# Sequence changes in a minibinder against a transglycosylase SLT domain protein

The target was a transglycosylase SLT domain-containing protein from Candidatus Levybacteria.

Target sequence: MPALVQQADSTGYDEIYKQAGEKYGVPWQILYGLHLTETGQRDGVIYNGQGSGARGPMQFMPGTFIAYAADGDGDGVPNIDNAKDAIYTAANYLAKHGSLNNGLRSYGGNTPGVLSAARTKGFDQ

Starting binder sequence: QPPGSLTPEESDVLRKRYQRLRRRLREGEEKGSLSEAKLAIVRENMATIREKFDRAERVAKNPPQ

Here is the predicted structure of the unmutated complex.
Amino acid sequence: MPALVQQADSTGYDEIYKQAGEKYGVPWQILYGLHLTETGQRDGVIYNGQGSGARGPMQFMPGTFIAYAADGDGDGVPNIDNAKDAIYTAANYLAKHGSLNNGLRSYGGNTPGVLSAARTKGFDQ
Amino acid sequence: QPPGSLTPEESDVLRKRYQRLRRRLREGEEKGSLSEAKLAIVRENMATIREKFDRAERVAKNPPQ
Repeated sequence: MPALVQQADSTGYDEIYKQAGEKYGVPWQILYGLHLTETGQRDGVIYNGQGSGARGPMQFMPGTFIAYAADGDGDGVPNIDNAKDAIYTAANYLAKHGSLNNGLRSYGGNTPGVLSAARTKGFDQ
Repeated sequence: QPPGSLTPEESDVLRKRYQRLRRRLREGEEKGSLSEAKLAIVRENMATIREKFDRAERVAKNPPQ
């Protein structure tokens, strides 16, 4: 099907989602959906516009981030403002809630938007 | 589980993370192996863990009804 155009990974994050998802047993498309819906796939220091204290590419509360921290590149310095560390931490977070649905509920973001975004990447659950 | 509390499992994880960060901080300061920006992150992460333990202790002493 050479005429069928697949959505390109214009951000370069798809491999990071896949690595984190494989490590923690979470569908990588859900990590894509969270990253997209929380901050538009940004990196770096990002404050929550509502003043909640949530922060960074995956909009974690600092205490929650540290409780679930997973170091994406293994340097031993978990960084809430680093997209790779935050994506790995989100994967670990979701994995610890017994089911994907429970994890998404506990995450508290835009779950319908996350699922919709994930489905554009082939998620079928 | 009341807001701010810690399960034994969460407490153990955070304690181990604190010890790892303390070793990383000592190494970074003694050997110069971390930038000032990374040292600041390590210190902030350690402070966050201390605050979480302090909050859990307050909640345990004054549980909500």

All structures, and the effects of every change, were predicted by computer rather than measured.

1. E10W, R24N and I41Y together were expected to weaken the complex greatly relative to the starting binder, the first parent sequence. In the parent, binder Glu10 grazed target Tyr68, binder Arg24 hydrogen-bonded to the backbone of target Asp75, and binder Ile41 rested against target Val77 and Asn79. The variant could not be placed reliably on the target. Asparagine may have been too short and the aromatic rings too bulky, but their effects could not be separated.

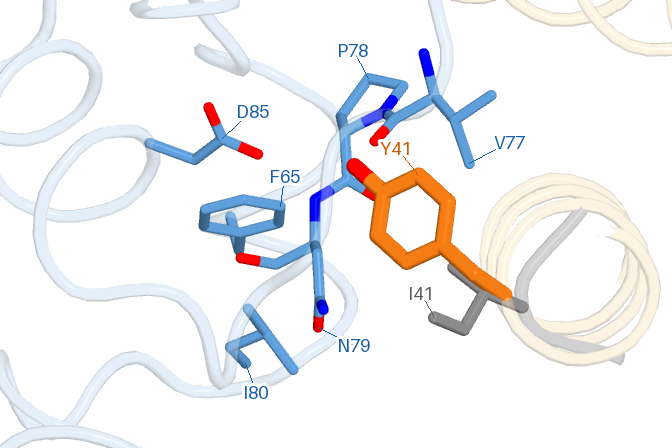
I41Y is overlaid on the parent pose near target Val77, Pro78 and Asn79, with the old side chain gray, the new one orange and target residues blue. In every panel, a dashed line is a polar contact in that particular model; the text goes by what most predictions agree on, which may be fewer bonds.

2. The verdict on E44K was that it would be detrimental to predicted binding. Glu44, on the binder's second helix, had formed a salt bridge with target Arg55. Lysine reversed the charge and probably replaced attraction with repulsion, although there was no dependable model of the new complex to confirm this.

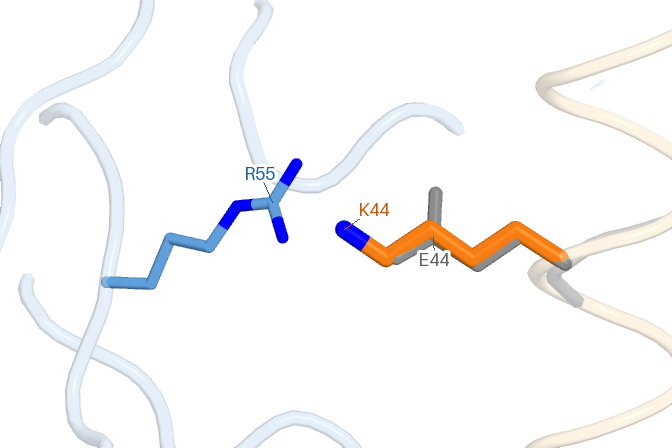
E44K is overlaid on the parent pose beside target Arg55.

3. According to the prediction, E10R made the binder far worse at holding the target. Glu10, on the binder's first helix, had only brushed target Tyr68, and the variant's position on the target was uncertain. The reversal of charge may have mattered, but so slight a contact did not explain so large a loss.

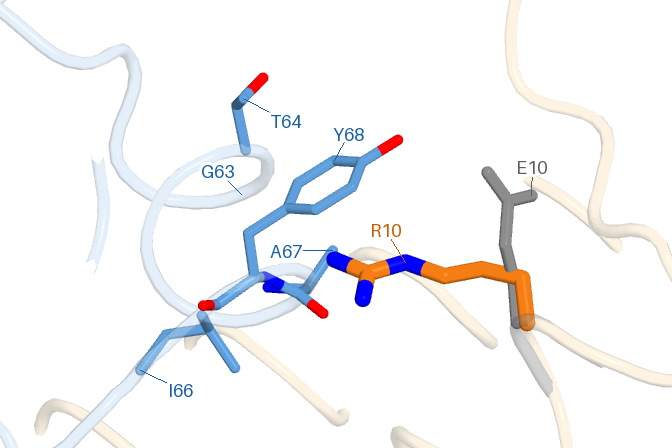
E10R is overlaid on the parent pose near target Ala67 and Tyr68.

4. Predicted affinity with K38G, I41V and K52R was compromised. On the parent's second helix, Lys38 formed a salt bridge with target Asp75, Ile41 met target Val77 and Asn79, and Lys52 lay against target Gly63. No trustworthy arrangement emerged for the variant. Glycine cannot form a salt bridge and tends to loosen helices, while valine offers less nonpolar surface than isoleucine, so several causes were plausible.

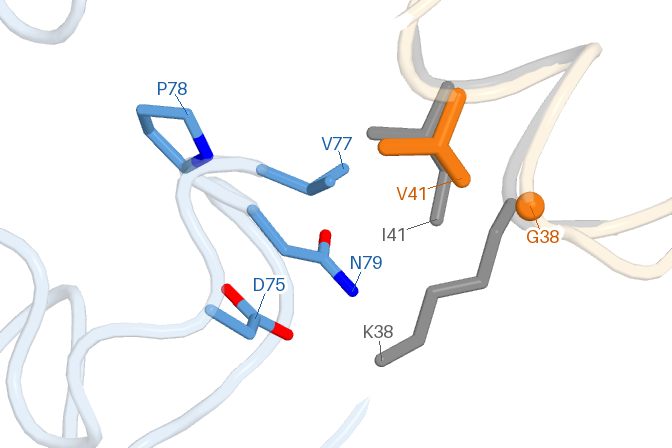
I41V and K38G are overlaid on the parent pose near target Asp75, Val77 and Asn79.

5. If R17N were made, the prediction suggested, binding would probably be improved. Arg17, on the binder's first helix, had hydrogen-bonded to the backbone of target Ile66, Ala67 and Ala69 and leaned against Ala69. Asn17 kept only the bond to Ile66, so the contacts alone did not account for the gain. One possibility is that a short, neutral amide cost less to immobilize here than a long, charged side chain. This variant became the parent sequence.

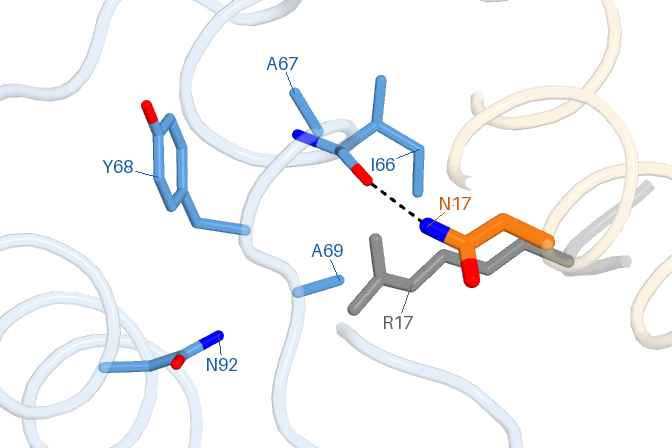
R17N is shown with target Ile66, Ala67, Tyr68 and Ala69.

6. Combining V13A, L21G and R24I was expected to weaken the complex severely. Along the parent's first helix, Val13 lightly touched target Ala67, Leu21 skimmed target Ile66, Gly76 and Pro78, and Arg24 bonded to the backbone of target Asp75. The variant had no well-defined placement. Trimming the nonpolar side chains may have left gaps, and an isoleucine side chain could not supply arginine's hydrogen bond.

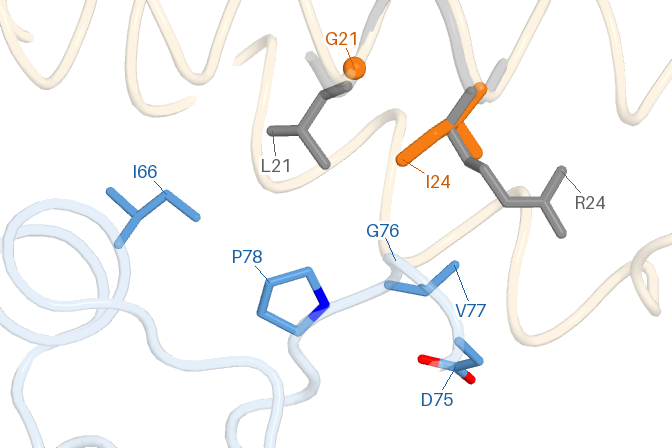
R24I and L21G are overlaid on the parent pose near target Ile66, Asp75, Gly76 and Pro78.

7. The V13Y variant was judged detrimental to modelled binding. Where binder Val13 had just reached target Ala67, tyrosine formed a hydrogen bond to the backbone of target Ala69. However, neighboring binder Leu14 lost its contact with target Ala67. The larger ring may have disturbed nonpolar packing that was worth more than the new bond.

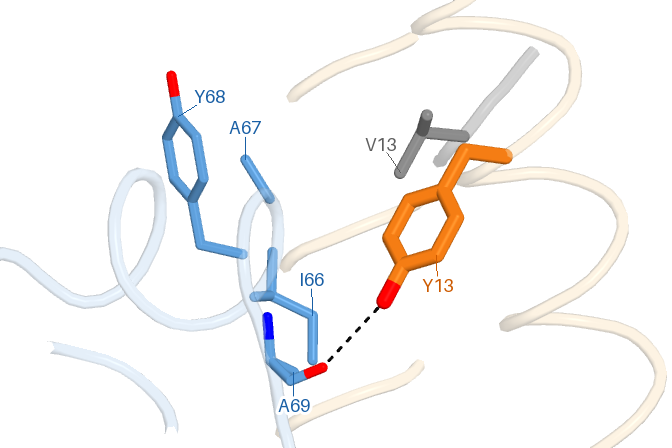
V13Y is shown with target Ile66, Ala67, Tyr68 and Ala69.

8. With I41V, V42I and N45L, the binder was predicted to hold the target much less well. In the parent, binder Ile41 and Val42 both pressed against target Val77, while binder Asn45 lay against target Ile66 and hydrogen-bonded to the backbone of target Pro78. The new contacts could not be assigned with confidence. Leucine resembles asparagine in size but lacks its amide, making the lost hydrogen bond a plausible, though not isolated, cause.

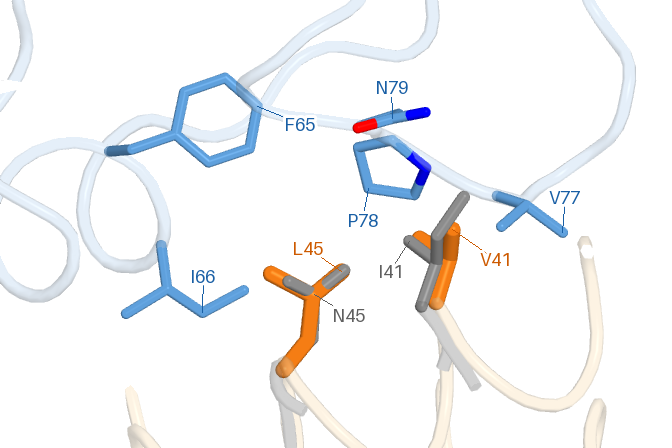
N45L and I41V are shown with target Ile66, Val77, Pro78 and Asn79.

9. Computed affinity for N17E, L21I and E44M was badly compromised. In the parent, binder Asn17 bonded to the backbone of target Ile66, binder Leu21 made glancing contacts nearby, and binder Glu44 paired with target Arg55. No reliable complex was obtained. A charged glutamate cannot donate a hydrogen bond to a backbone carbonyl, isoleucine branches closer to the helix than leucine does, and methionine cannot form a salt bridge. Any of these could have contributed.

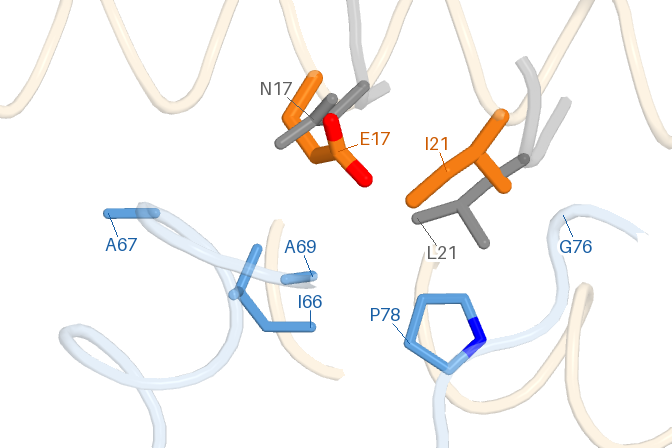
N17E and L21I are shown with target Ile66, Ala67, Gly76 and Pro78.

10. If D54E were made, predicted binding would be essentially untouched. Neither aspartate nor glutamate at this position on the binder's second helix made a lasting contact with the target. Lengthening the side chain while keeping its charge apparently mattered little, and the parent sequence was retained.

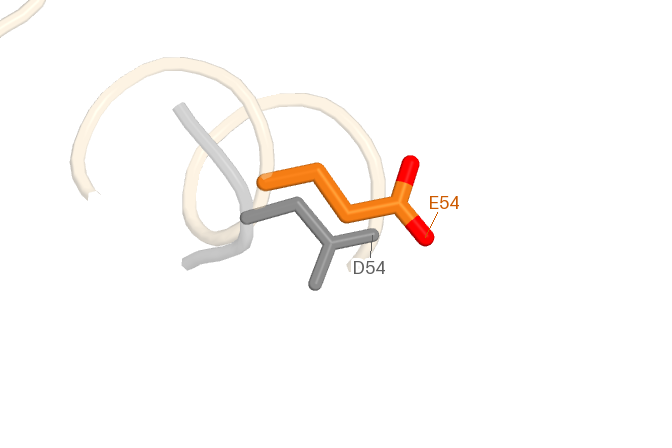
D54E is shown with no target residue close enough to draw.

11. L34A, I49S and K52H were expected to make the complex much weaker. In the parent, the binder's loop residue Leu34 touched target Val77, binder Ile49 sat against target Ile66, and binder Lys52 met target Gly63. The variant's binding geometry was unresolved. Alanine and serine would both remove nonpolar surface from hydrophobic partners, a likely cost that could not be separated from the effect of histidine.

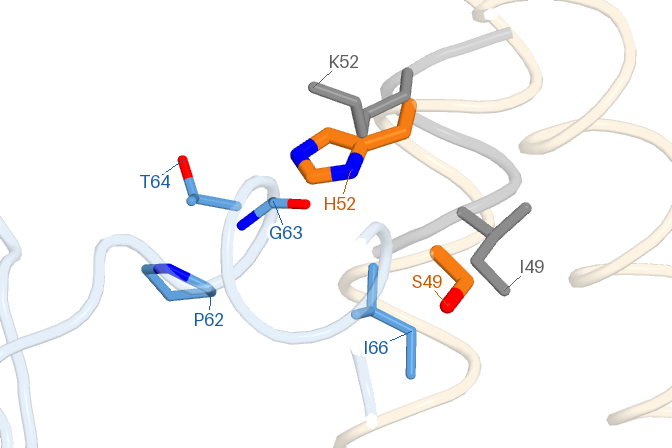
K52H and I49S are overlaid on the parent pose near target Pro62, Gly63 and Ile66.

12. The computed verdict on M46L was that it was inconsequential. Position 46, on the binder's second helix, had no persistent contact with the target before or after the change. One helix-favoring nonpolar residue seemed to serve about as well as another, and the change was not carried forward.

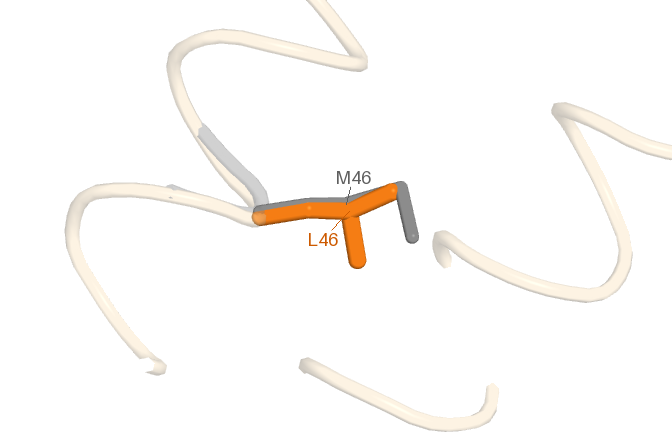
M46L is shown without target residues, none being nearby.

13. According to the prediction, E29R, E44S and K52M made the binder better at holding the target. Binder position 29 made no steady contact in either form, binder Ser44 gave up the salt bridge with target Arg55, and binder Met52 lay against target Gly63 as lysine had. An uncharged methionine may have suited the exposed surface of glycine better, but no change was tested alone. The salt bridge was evidently dispensable in this combination, and all three changes entered the parent sequence.

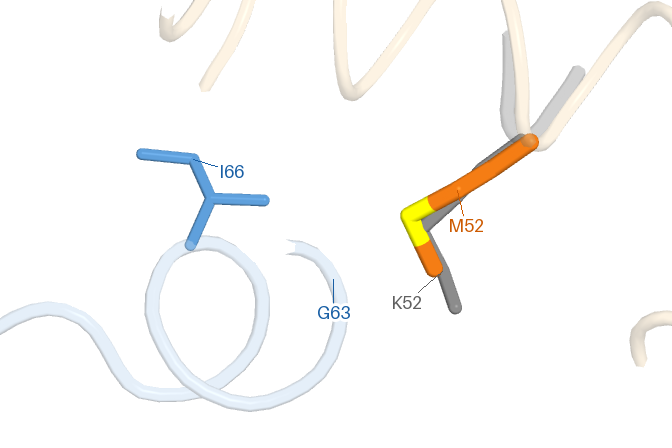
K52M is shown with target Gly63 and Ile66.

14. Expected affinity with L14K, R24V, K38L and T48N fell sharply. In the parent, binder Leu14 and Thr48 rested on target Ala67 and Pro62, respectively. Binder Arg24 bonded to the backbone of target Asp75 and touched target Gly76, while binder Lys38 paired with the charge of Asp75. The variant could not be positioned with any certainty. Valine and leucine could not maintain those polar interactions, and lysine brought charge to a nonpolar contact, so the loss may have had several sources.

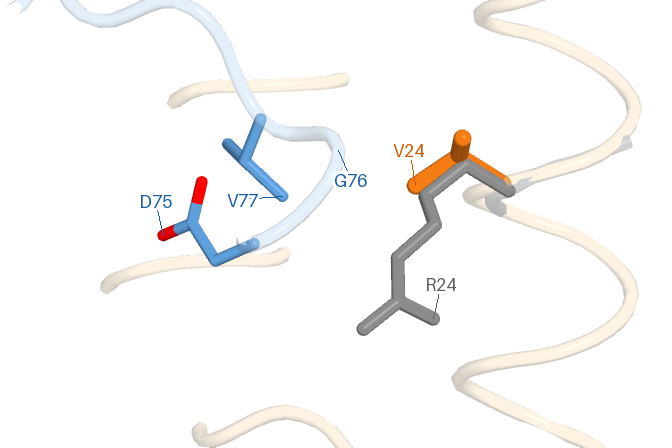
R24V is overlaid on the parent pose near target Asp75, Gly76 and Val77.

15. If L21V were made, binding would probably be greatly compromised, according to the model. Binder Leu21 had made only marginal contact with target Ile66 and Pro78, yet the valine variant had no convincing placement. Valine is shorter and less favorable in a helix, so leucine may have supported the binder's shape as well as the interface. This agreed with the earlier losses in variants carrying glycine or isoleucine here.

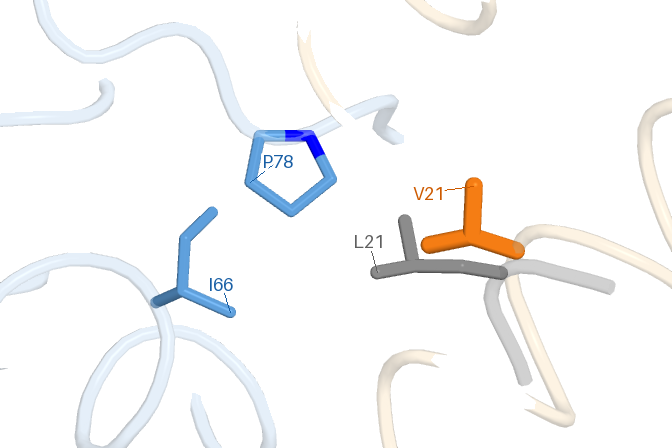
L21V is shown with target Ile66 and Pro78.

16. V13L, I49F and M52N were expected to weaken the complex greatly. Binder Leu13 settled against target Ala67, binder Asn52 still met target Gly63, and binder Phe49 reached beyond target Ile66 to Pro62, Phe65 and Ile80. The binder shifted, bringing its Gln1 against target Tyr107 and its Glu10 into packing and hydrogen bonding with target Tyr68. The added contacts did not explain the loss, although the bulky ring may have pushed the binder out of a better fit.

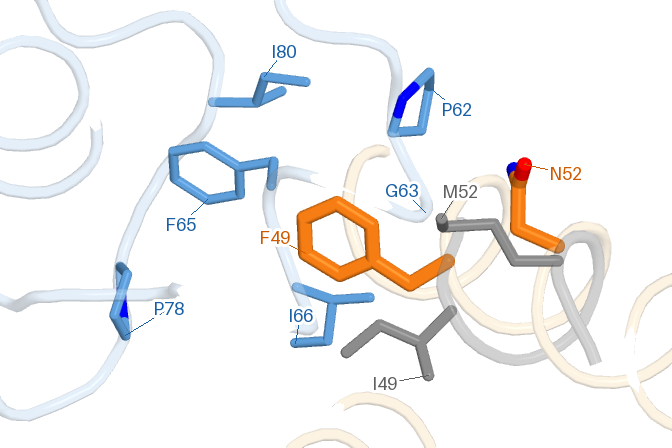
I49F and M52N are shown near target Pro62, Gly63, Phe65 and Ile66, with the parent overlaid on the new pose.

17. The variant carrying S11A, A37S, V42I and S44E was judged beneficial to predicted binding. Binder positions 11 and 37 made no stable target contact before or after. Binder Ile42 kept valine's contact with target Val77 using a larger nonpolar side chain, and binder Glu44 restored the salt bridge with target Arg55. Either could have helped, though neither was isolated. All four changes were kept.

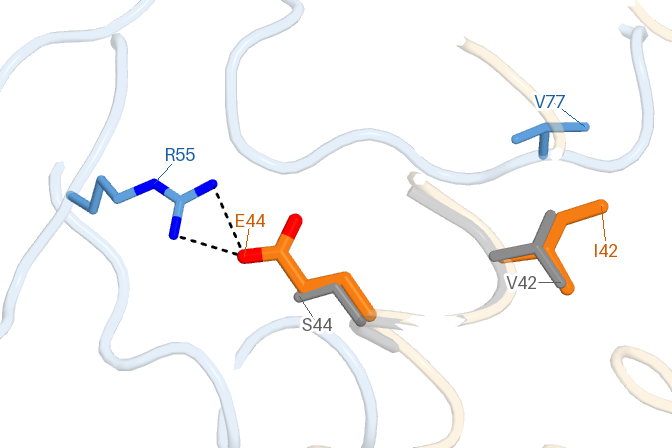
V42I and S44E are shown with target Arg55 and Val77.

Variant 17 was the best design overall and was predicted to bind far better than the starting binder, with a confidently modelled interface. It differed from the start by S11A, R17N, E29R, A37S, V42I and K52M.

Final binder sequence: QPPGSLTPEEADVLRKNYQRLRRRLREGREKGSLSESKLAIIRENMATIREMFDRAERVAKNPPQ

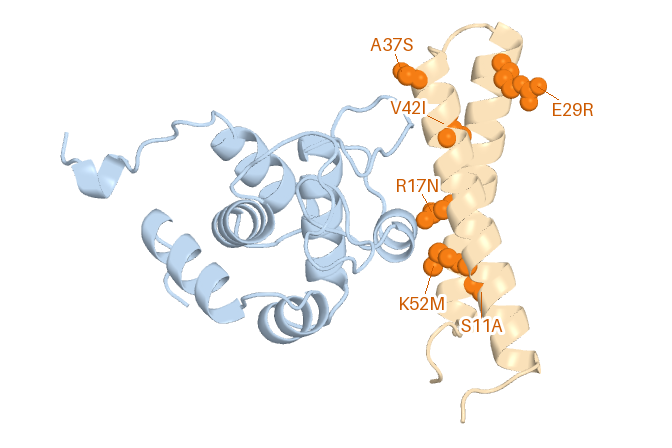
The whole final complex is shown with the target pale blue, the binder pale orange and the side chains that differ from the start as orange spheres.

The predictions favored a binder that covered the target's nonpolar residues with medium-sized aliphatic side chains. Binder Leu14 and Ile49 met target Ile66, with Leu14 also reaching target Ala67, and binder Ile41 and Ile42 met target Val77. Binder Thr48 and Met52 covered target Pro62 and Gly63. Leucine was preferred at binder position 21 despite its light contact.

Around this packing, the favored design used short amides to bond to the target's backbone, with binder Asn17 reaching target Ile66 and binder Asn45 reaching target Pro78. It also matched the target's charges, placing binder Arg24 and Lys38 by target Asp75, and binder Glu44 opposite target Arg55, although that last pairing was not essential.

The clearest things to avoid in the binder were a positive charge at position 10 or 44, tyrosine at 13 and valine at 21, each of which lowered predicted binding by itself. Less certain, because they came only in combinations, were aromatic rings at 41 or 49, serine at 49, and the removal of the polar contacts at 24, 38 or 45. Extra contacts did not by themselves improve predicted binding when the existing fit was disturbed.